The target was a RelE/ParE family toxin from a type II toxin-antitoxin system of Aquibium. The site lay mainly on a loop and a neighbouring strand, bordered by a helix, and the binder was an antibody Fv.

Target sequence: MKIRLTRAASDEIQDIYGYLAIQLPSARAGFEERLLQVLRDIRDFPETGRATDKASVRIRNTRPYPYLIYFRTSASEVVVVRVLHGARDPKLCPPDLASRYP

Starting Fv: VH: EVQLQQSGAELVKPGASVKLSCTASGFTFTNSFVHWVKQRPEQGLEWIGRIQPASGDTKYDPKFQGKATITADTSSNSAYLQLSSLTSEDTAVYYCSRGDYSPDRHYWGQGTLVTVSA VL: DIQMTQSPSSLSASLGGKVTITCKASQDIDDDLAWYQHKPGKGPRLLIHYADFLQPGIPSRFSGSGSGRDYSFSISNLEPEDIATYYCLQQNGGFTFGGGTKLEIK

Co-folded model of the target and the binder:
């Protein structure tokens, strides 16, 4: 299955890279590697992750990093719709993890 | 009504091959993943692999590469598991399962017993 | 490869009681762990996904918890229909079942 990012998700990833490059440079390369691993897992197994109220939208985390990947699946592709800091979702992003990467 | 109907029990000789089928009714495979799972008595469940019927894309557990071949035919709403070079270790019940993006669309077939005996 | 260690391999409990089953992963699996019920002659039945998300139609006496590498599954108010073998399944990097737990009711 093909995987695609929305413009919002792509911009959010770039914002995270920029933040880490300046504020936590030792985490930048590790996060990039982890993100690519999770995106490959989503492409290959898009029925995994946590279900949401929206029938086709699921969430994967990027632990040890606090970012959540929101994606939906259609017959032809997987679309990553958002990549957000998980501070507002304490079930998926515990507060101590969220505070480590503000 | 959603169901996965599996083919009947097989009695086969070592060294032979067998092809098991899994047919969906009440839904189409084109938006689904079909998984195959092995269950030997006393040894629990093992994931074999899965196929996306729309693309033909497959993934296998490394233990089953070379042993198992998963295919699908969207026109008949069917998926297949072929097991080659059968040994006594292949004696098991084999399940097909439908994965879906909605959590309420997980279904399992009734299982197919394969017995490998000289 | 992610390995799953499920404990205990069997247990016996009284009607109306509570049991707890554990699974430990060889690495962090990002809470992507399911719990299945398997009865002879039937296909497995998904009870819980993503550690604690109860499937529609599953009674609330079934529950799951845990994170990282350590996960637990509990059944309270045991009923005769709960006689089964229970499995965890990690879904974070491929799919790997735990060894199973055979539940008997005495």
């Amino acid at each position: 299955m093909k995987i695609r990012l929305t413009r919002a998700a792509s911009d959010e990833i770039q914002d995270i890279y920029g933040y880490l490059a300046i504020q936590l440079p030792s985490a930048r390369a590790g996060f990039e590697e982890r993100l690519l691993q999770v995106l490959r897992d989503i492409r290959d197994f898009p029925e995994t992750g946590r279900a949401t109220d929206k029938a086709s939208v699921r969430i994967r985390n990027t632990r040890p990093y606090p970012y959540l990947i929101y994606f939906r699946t259609s017959a032809s592709e997987v679309v990553v719709v958002r990549v957000l800091h998980g501070a507002r979702d304490p079930k998926l992003c515990p507060p101590d993890l969220a505070s480590r990467y503000p | 009504e959603v169901q996965l109907q599996q083919s009947g029990a097989e009695l086969v000789k070592p060294g032979a091959s067998v092809k098991l089928s899994c047919t969906a009714s009440g839904f189409t495979f084109t938006n689904s993943f079909v998984h195959w799972v092995k269950q030997r008595p006393e040894q629990g469940l093992e994931w074999i692999g899965r196929i996306q019927p729309a693309s033909g894309d497959t993934k296998y557990d490394p233990k089953f590469q070379g042993k198992a071949t998963i295919t699908a035919d969207t026109s008949s709403n069917s998926a297949y598991l072929q097991l080659s070079s059968l040994t006594s270790e292949d004696t098991a019940v084999y399940y097909c399962s439908r994965g879906d993006y909605s959590p309420d669309r997980h279904y399992w077939g009734q299982g197919t017993l394969v017995t490998v005996s000289a | 490869d992610i390995q799953m260690t499920q404990s205990p391999s069997s247990l016996s409990a009284s009607l109306g009681g509570k049991v707890t089953i554990t699974c430990k992963a060889s690495q962090d699996i990002d809470d992507d762990l399911a719990w299945y019920q398997h009865k002879p002659g039937k296909g497995p039945r998904l009870l819980i996904h993503y550690a604690d998300f109860l499937q529609p139609g599953i009674p609330s006496r079934f529950s799951g918890s845990g994170s990282g590498r350590d996960y637990s599954f509990s059944i309270s108010n045991l009923e005769p229909e709960d006689i089964a073998t229970y499995y965890c399944l990690q879904q974070n990097g491929g799919f790997t079942f735990g060894g199973g737990t055979k539940l008997e009711i005495k």

Nothing was measured experimentally; all structures and binding effects were predicted by computation. Numbering ran sequentially along each chain, not by an antibody scheme. Binder residues are marked heavy-chain or light-chain, and all others belong to the target. Each candidate was built on and compared with the baseline, the best design up to that point.

Candidate 1, heavy-chain F33L with light-chain Y50E, underperformed the starting Fv in silico. Heavy-chain Phe33 had rested against Pro46 and Glu47, while light-chain Tyr50 had covered Gly49, Arg50 and Leu92 and hydrogen-bonded to Asn61. The candidate could not be placed reliably, so lost aromatic packing was only a plausible explanation.

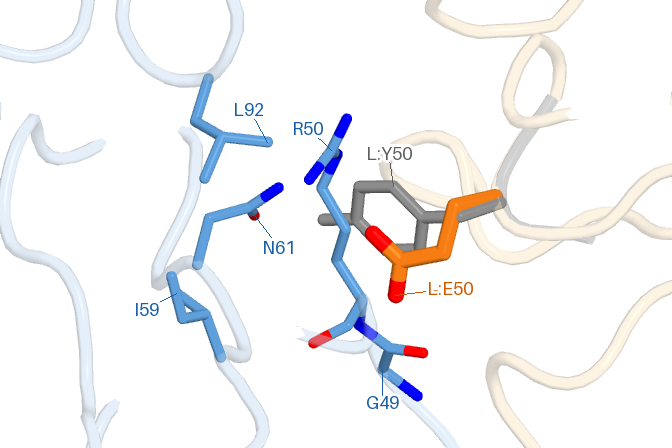
Light-chain Y50E laid onto the earlier pose near target Gly49, Arg50, Asn61 and Leu92, with the old side chain gray, the new one orange and target residues blue. Here and below, any dashes link polar atoms that lie close in one sampled model; the text counts only contacts that most of the models share.

Candidate 2 combined heavy-chain Q52M and D100N with light-chain D31Q, and computed binding went down. Heavy-chain Gln52 had touched Met1, heavy-chain Asp100 had grazed Glu47 and Arg58, and light-chain Asp31 had formed a salt bridge with Arg63. Neutralizing two carboxylates near arginines may have been costly, but no dependable pose emerged.

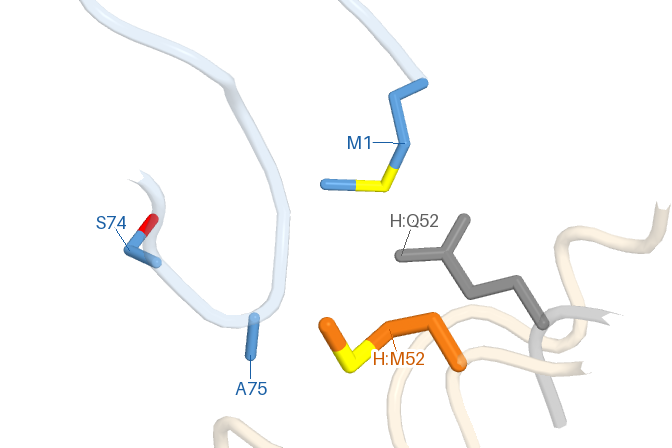
Heavy-chain Q52M beside target Met1, Ser74 and Ala75.

Heavy-chain G99L and S102E with light-chain G93K, candidate 3, were predicted to stabilize the complex. Light-chain Lys93 reached Asp41 for a salt bridge where glycine had made no lasting contact. Heavy-chain Glu102 leaned on Ala51, and heavy-chain Leu99 had no steady partner. Elsewhere, Glu47 traded a hydrogen bond with heavy-chain His35 for a salt bridge with heavy-chain Arg50, and heavy-chain Lys59 lost its bridge to Asp44. The new charge pairs may have helped, though no substitution was isolated. All three entered the baseline.

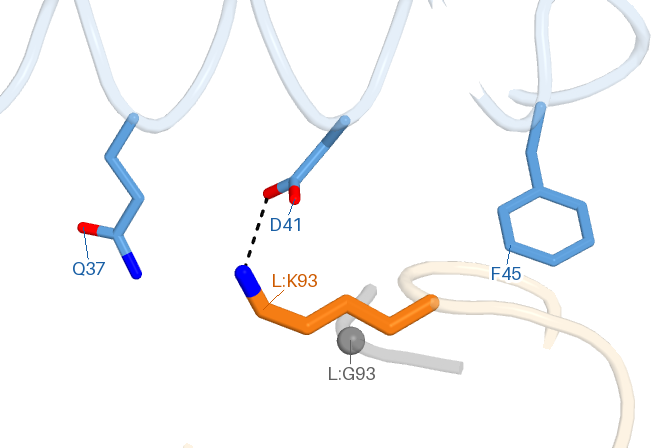
Light-chain G93K beside target Gln37, Asp41 and Phe45.

Candidate 4, light-chain F53Y, left computed binding essentially unchanged. The ring still lay against Arg50 and Lys91 of the target, and a new hydrogen bond to that arginine brought no evident gain. The substitution was not kept.

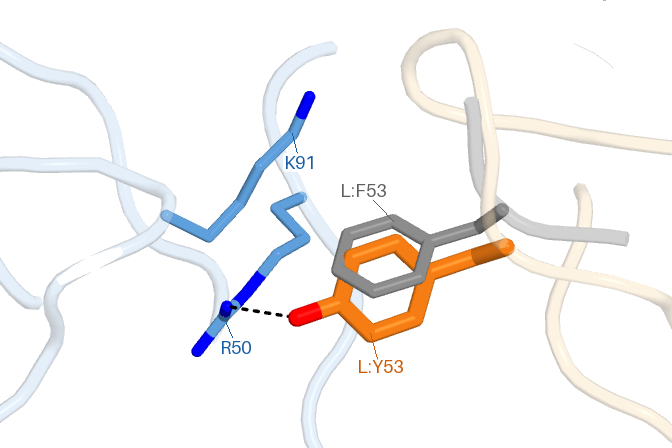
Light-chain F53Y beside target Arg50 and Lys91.

With heavy-chain F33Y and light-chain Y50T, candidate 5 underperformed in silico. Heavy-chain Phe33 had contacted Pro46, Glu47 and Thr73, and light-chain Tyr50 had engaged Arg50, Asn61 and Leu92. Threonine was perhaps too short to replace the latter ring, but without a trustworthy pose the added heavy-chain hydroxyl also remained suspect.

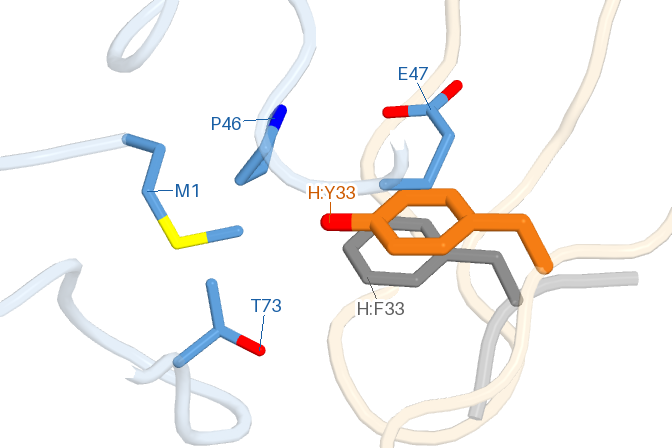
Heavy-chain F33Y beside target Met1, Pro46, Glu47 and Thr73.

Candidate 6 carried light-chain Y50P and F95Y, and computed binding went down sharply. Proline removed the side chain that had bonded to Asn61 and may have distorted its loop. Tyrosine added a polar group where light-chain Phe95 had nestled against Phe45, Glu47 and Thr48. The modelled complex was too uncertain to separate these possibilities.

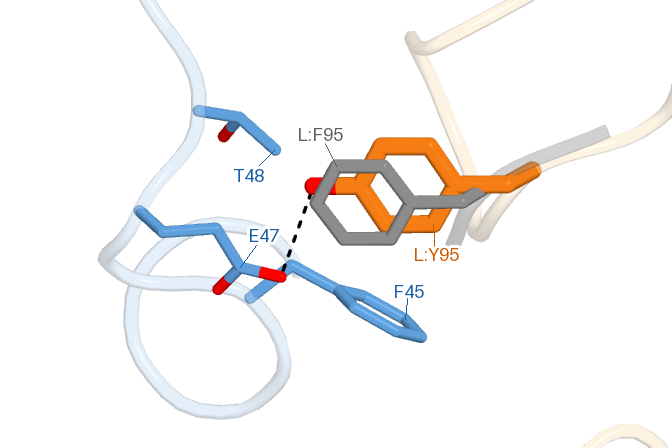
Light-chain F95Y beside target Phe45, Glu47 and Thr48.

Candidate 7, heavy-chain H106Y with light-chain F53D, outperformed the baseline in silico. Light-chain Asp53 formed salt bridges with Arg50 and Lys91, basic target residues to which phenylalanine had offered only packing. Heavy-chain position 106 made no stable target contact before or after, although heavy-chain Tyr101 gained contact with Ala51. Charge complementarity was the more visible explanation, but was not tested alone. Both substitutions were carried forward.

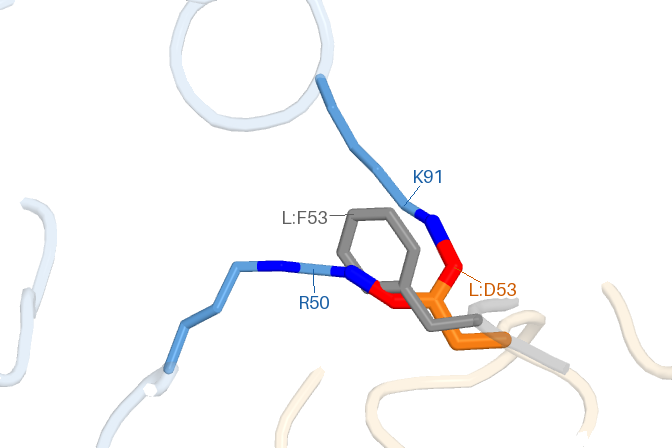
Light-chain F53D beside target Arg50 and Lys91.

Candidate 8 introduced heavy-chain E102I alone, and computed binding went up. In the baseline, the glutamate only skimmed Ala51, Thr52 and Arg58, whereas isoleucine settled against Ala51. A nonpolar side chain probably suited the alanine methyl group, and it joined the baseline.

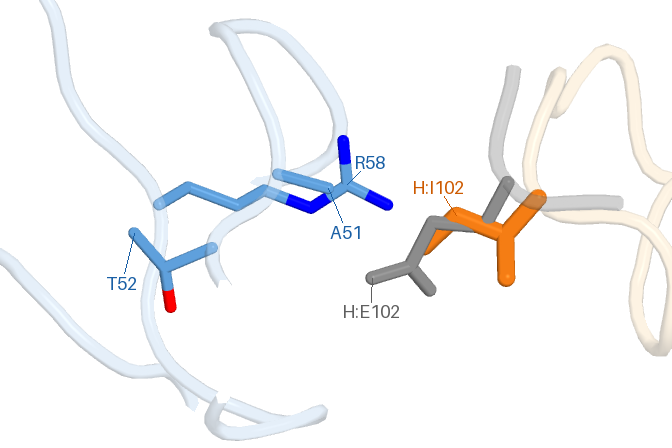
Heavy-chain E102I beside target Ala51, Thr52 and Arg58.

Heavy-chain A54R and light-chain D32W, paired in candidate 9, were predicted to stabilize the complex. Light-chain Asp32 had by then retained only marginal contact with Arg60. The broad tryptophan ring spread across Gly49, Arg50, Arg60, Asn61 and Leu92, and the residue hydrogen-bonded to Asn61. Nearby, light-chain Tyr50 gained a hydrogen bond to Arg63 and light-chain Asn92 one to Arg60. Heavy-chain Arg54 touched Ala75, as alanine had. The contacts pointed toward the tryptophan without establishing its share, and both substitutions were kept.

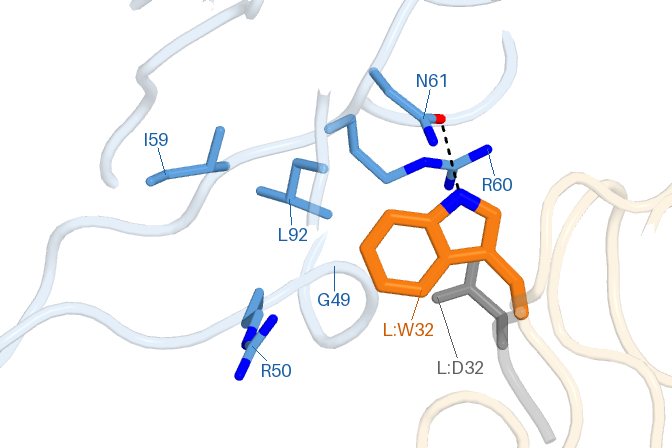
Light-chain D32W beside target Gly49, Arg50, Arg60, Asn61 and Leu92.

Candidate 10, heavy-chain S55I with light-chain Y50L, underperformed in silico. Heavy-chain Ile55 added packing against Met1 and Ser76, but heavy-chain Asp57 and Tyr101 lost their hydrogen bonds to the target backbone. Light-chain Leu50 stayed against Lys91 and Leu92 but lacked the hydroxyl to bond with Arg63. Either substitution could have contributed.

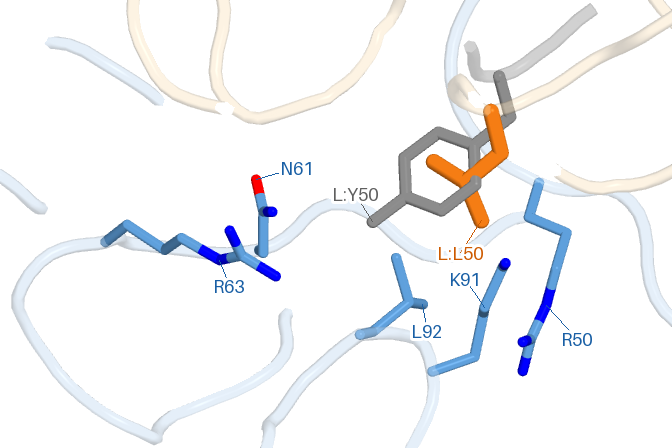
Light-chain Y50L beside target Arg63, Lys91 and Leu92.

For candidate 11, heavy-chain R105W with light-chain D53Q, computed binding went down. Tryptophan removed a positive charge from near Arg58 but found no lasting target contact. Glutamine still touched Lys91 but could not preserve the salt bridge, a loss that may have outweighed any relief from repulsion.

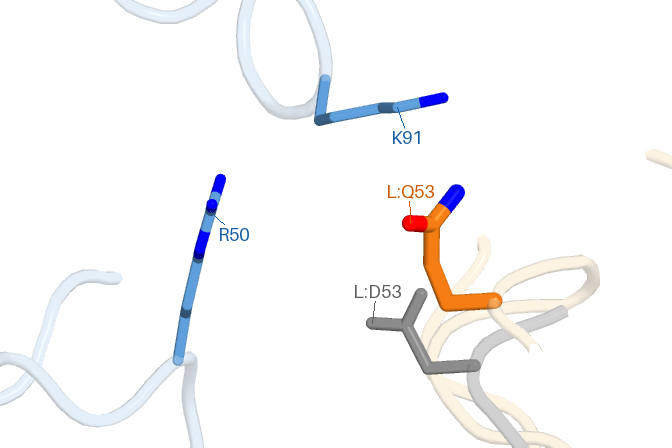
Light-chain D53Q beside target Arg50 and Lys91.

Candidate 12 paired heavy-chain N31D with I102E and roughly matched the baseline in silico. Heavy-chain Asp31 had no steady partner, while heavy-chain Glu102 touched Ala51 as isoleucine had. The earlier advantage of isoleucine may therefore have depended on context or been masked by the second substitution; the contacts did not settle this. Neither change was kept.

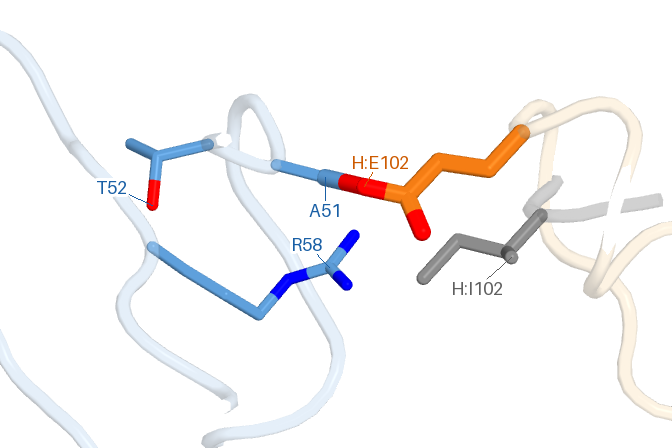
Heavy-chain I102E beside target Ala51, Thr52 and Arg58.

Light-chain Y50L alone, candidate 13, was predicted to destabilize the complex. Packing against Lys91 and Leu92 again survived, and the hydrogen bond to Arg63 again disappeared. With no second substitution involved, this suggested that hydrophobic bulk could not stand in for the tyrosine ring and hydroxyl.

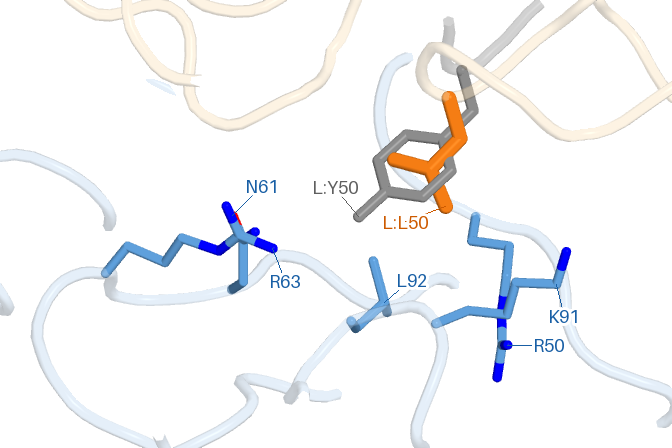
Light-chain Y50L among target Arg50, Asn61, Arg63, Lys91 and Leu92.

Candidate 14, heavy-chain R50Y, underperformed in silico. Arginine had donated a hydrogen bond to the Asp44 backbone, whereas tyrosine lay against Glu47. Heavy-chain Lys59 took over that bond and bridged to Glu47, but heavy-chain Trp47 left Phe45 and contacts with Met1 were lost. The rearrangement apparently did not make up for the arginine beside this acidic stretch.

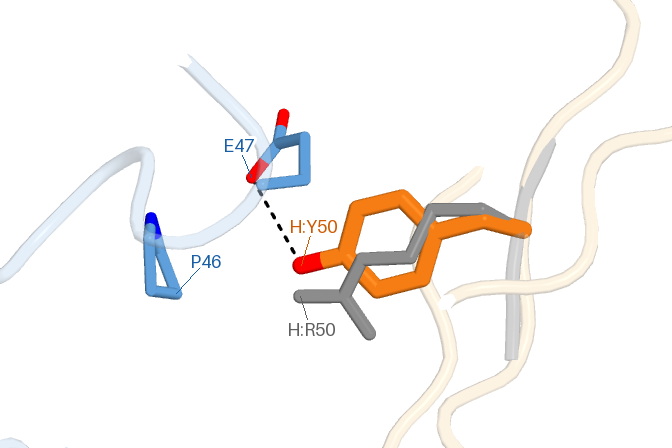
Heavy-chain R50Y near target Pro46 and Glu47, with the old binder laid onto the new pose.

Candidate 15 made the light-chain substitutions W32Y and G94Y, and computed binding went down. Light-chain Tyr32 held Gly49, Arg60 and Asn61, even adding a bond to the Asn61 backbone, but no longer reached Arg50 or Leu92. Light-chain Tyr94 met Phe45 while heavy-chain Trp47 lost it. Reduced coverage by the smaller ring and crowding near Phe45 were both possible causes.

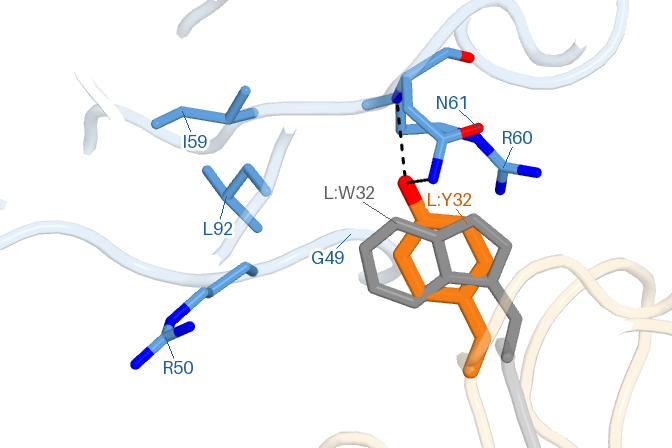
Light-chain W32Y beside target Gly49, Arg50, Arg60, Asn61 and Leu92.

Light-chain D31S, candidate 16, was predicted to destabilize the complex. Serine gave up the salt bridge to Arg63, and light-chain Tyr50 lost its bond to the same arginine. Light-chain Asp30 picked up a bridge to Arg63, apparently an inadequate replacement. The original aspartate may have helped hold the arginine within reach of the tyrosine.

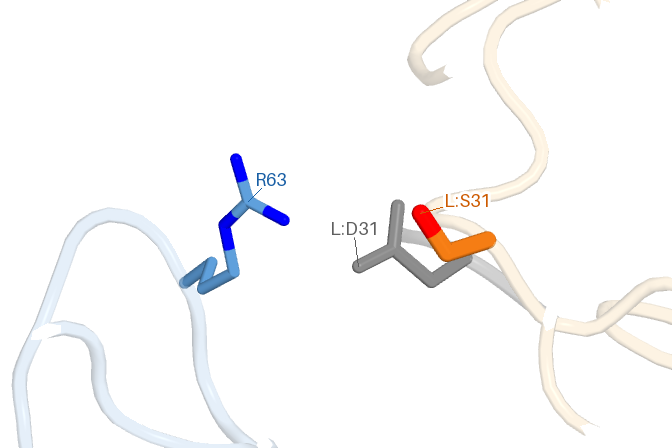
Light-chain D31S beside target Arg63.

Candidate 17, light-chain F95V, underperformed by a wide margin in silico. Phenylalanine had spanned Phe45 and Thr48, but valine reached only Phe45. Heavy-chain Lys59 also lost Phe45, and heavy-chain Asp57 lost Met1, suggesting that the large ring helped seat both chains on the target.

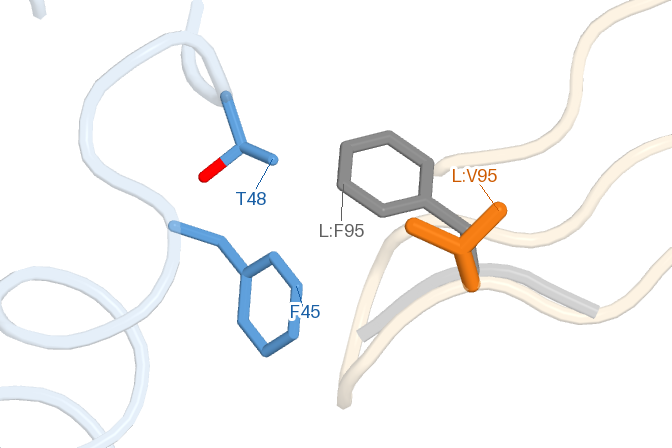
Light-chain F95V beside target Phe45 and Thr48.

Candidate 9 was the best design overall and far outperformed the starting Fv in silico, with moderate confidence in its predicted interface. It carried heavy-chain A54R, G99L, S102I and H106Y, and light-chain D32W, F53D and G93K.

Final Fv: VH: EVQLQQSGAELVKPGASVKLSCTASGFTFTNSFVHWVKQRPEQGLEWIGRIQPRSGDTKYDPKFQGKATITADTSSNSAYLQLSSLTSEDTAVYYCSRLDYIPDRYYWGQGTLVTVSA VL: DIQMTQSPSSLSASLGGKVTITCKASQDIDDWLAWYQHKPGKGPRLLIHYADDLQPGIPSRFSGSGSGRDYSFSISNLEPEDIATYYCLQQNKGFTFGGGTKLEIK

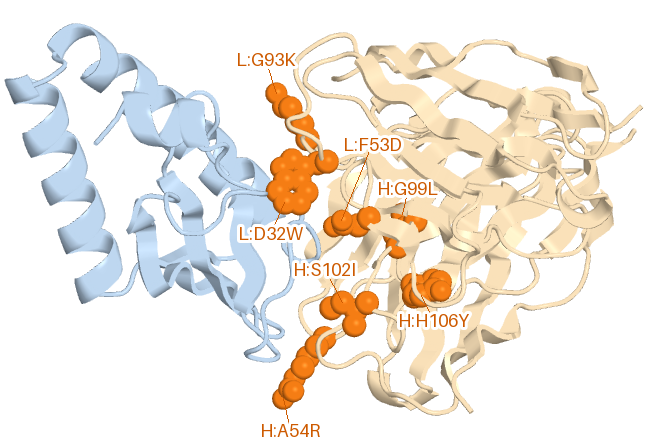
The final complex, with the target pale blue, the binder pale orange and side chains that differ from the start as orange spheres.

Taken together, the predictions favored aromatic packing flanked by matched charges. On the light chain, this meant phenylalanine at 95 against target Phe45 and Thr48, tyrosine at 50 bonding to target Arg63, and aspartate at 31 pairing with that arginine. Heavy-chain Arg50 was preferred to tyrosine beside Asp44, and a nonpolar heavy-chain residue 102 beside Ala51 helped in one setting. Support from combined substitutions extended to a broad light-chain Trp32 over Gly49, Arg60 and Asn61, an acidic light-chain Asp53 near Lys91, and a basic light-chain Lys93 near Asp41. The predictions disfavored shrinking the interface rings, especially light-chain Phe95, and neutralizing the aspartates that faced Arg63 and Lys91.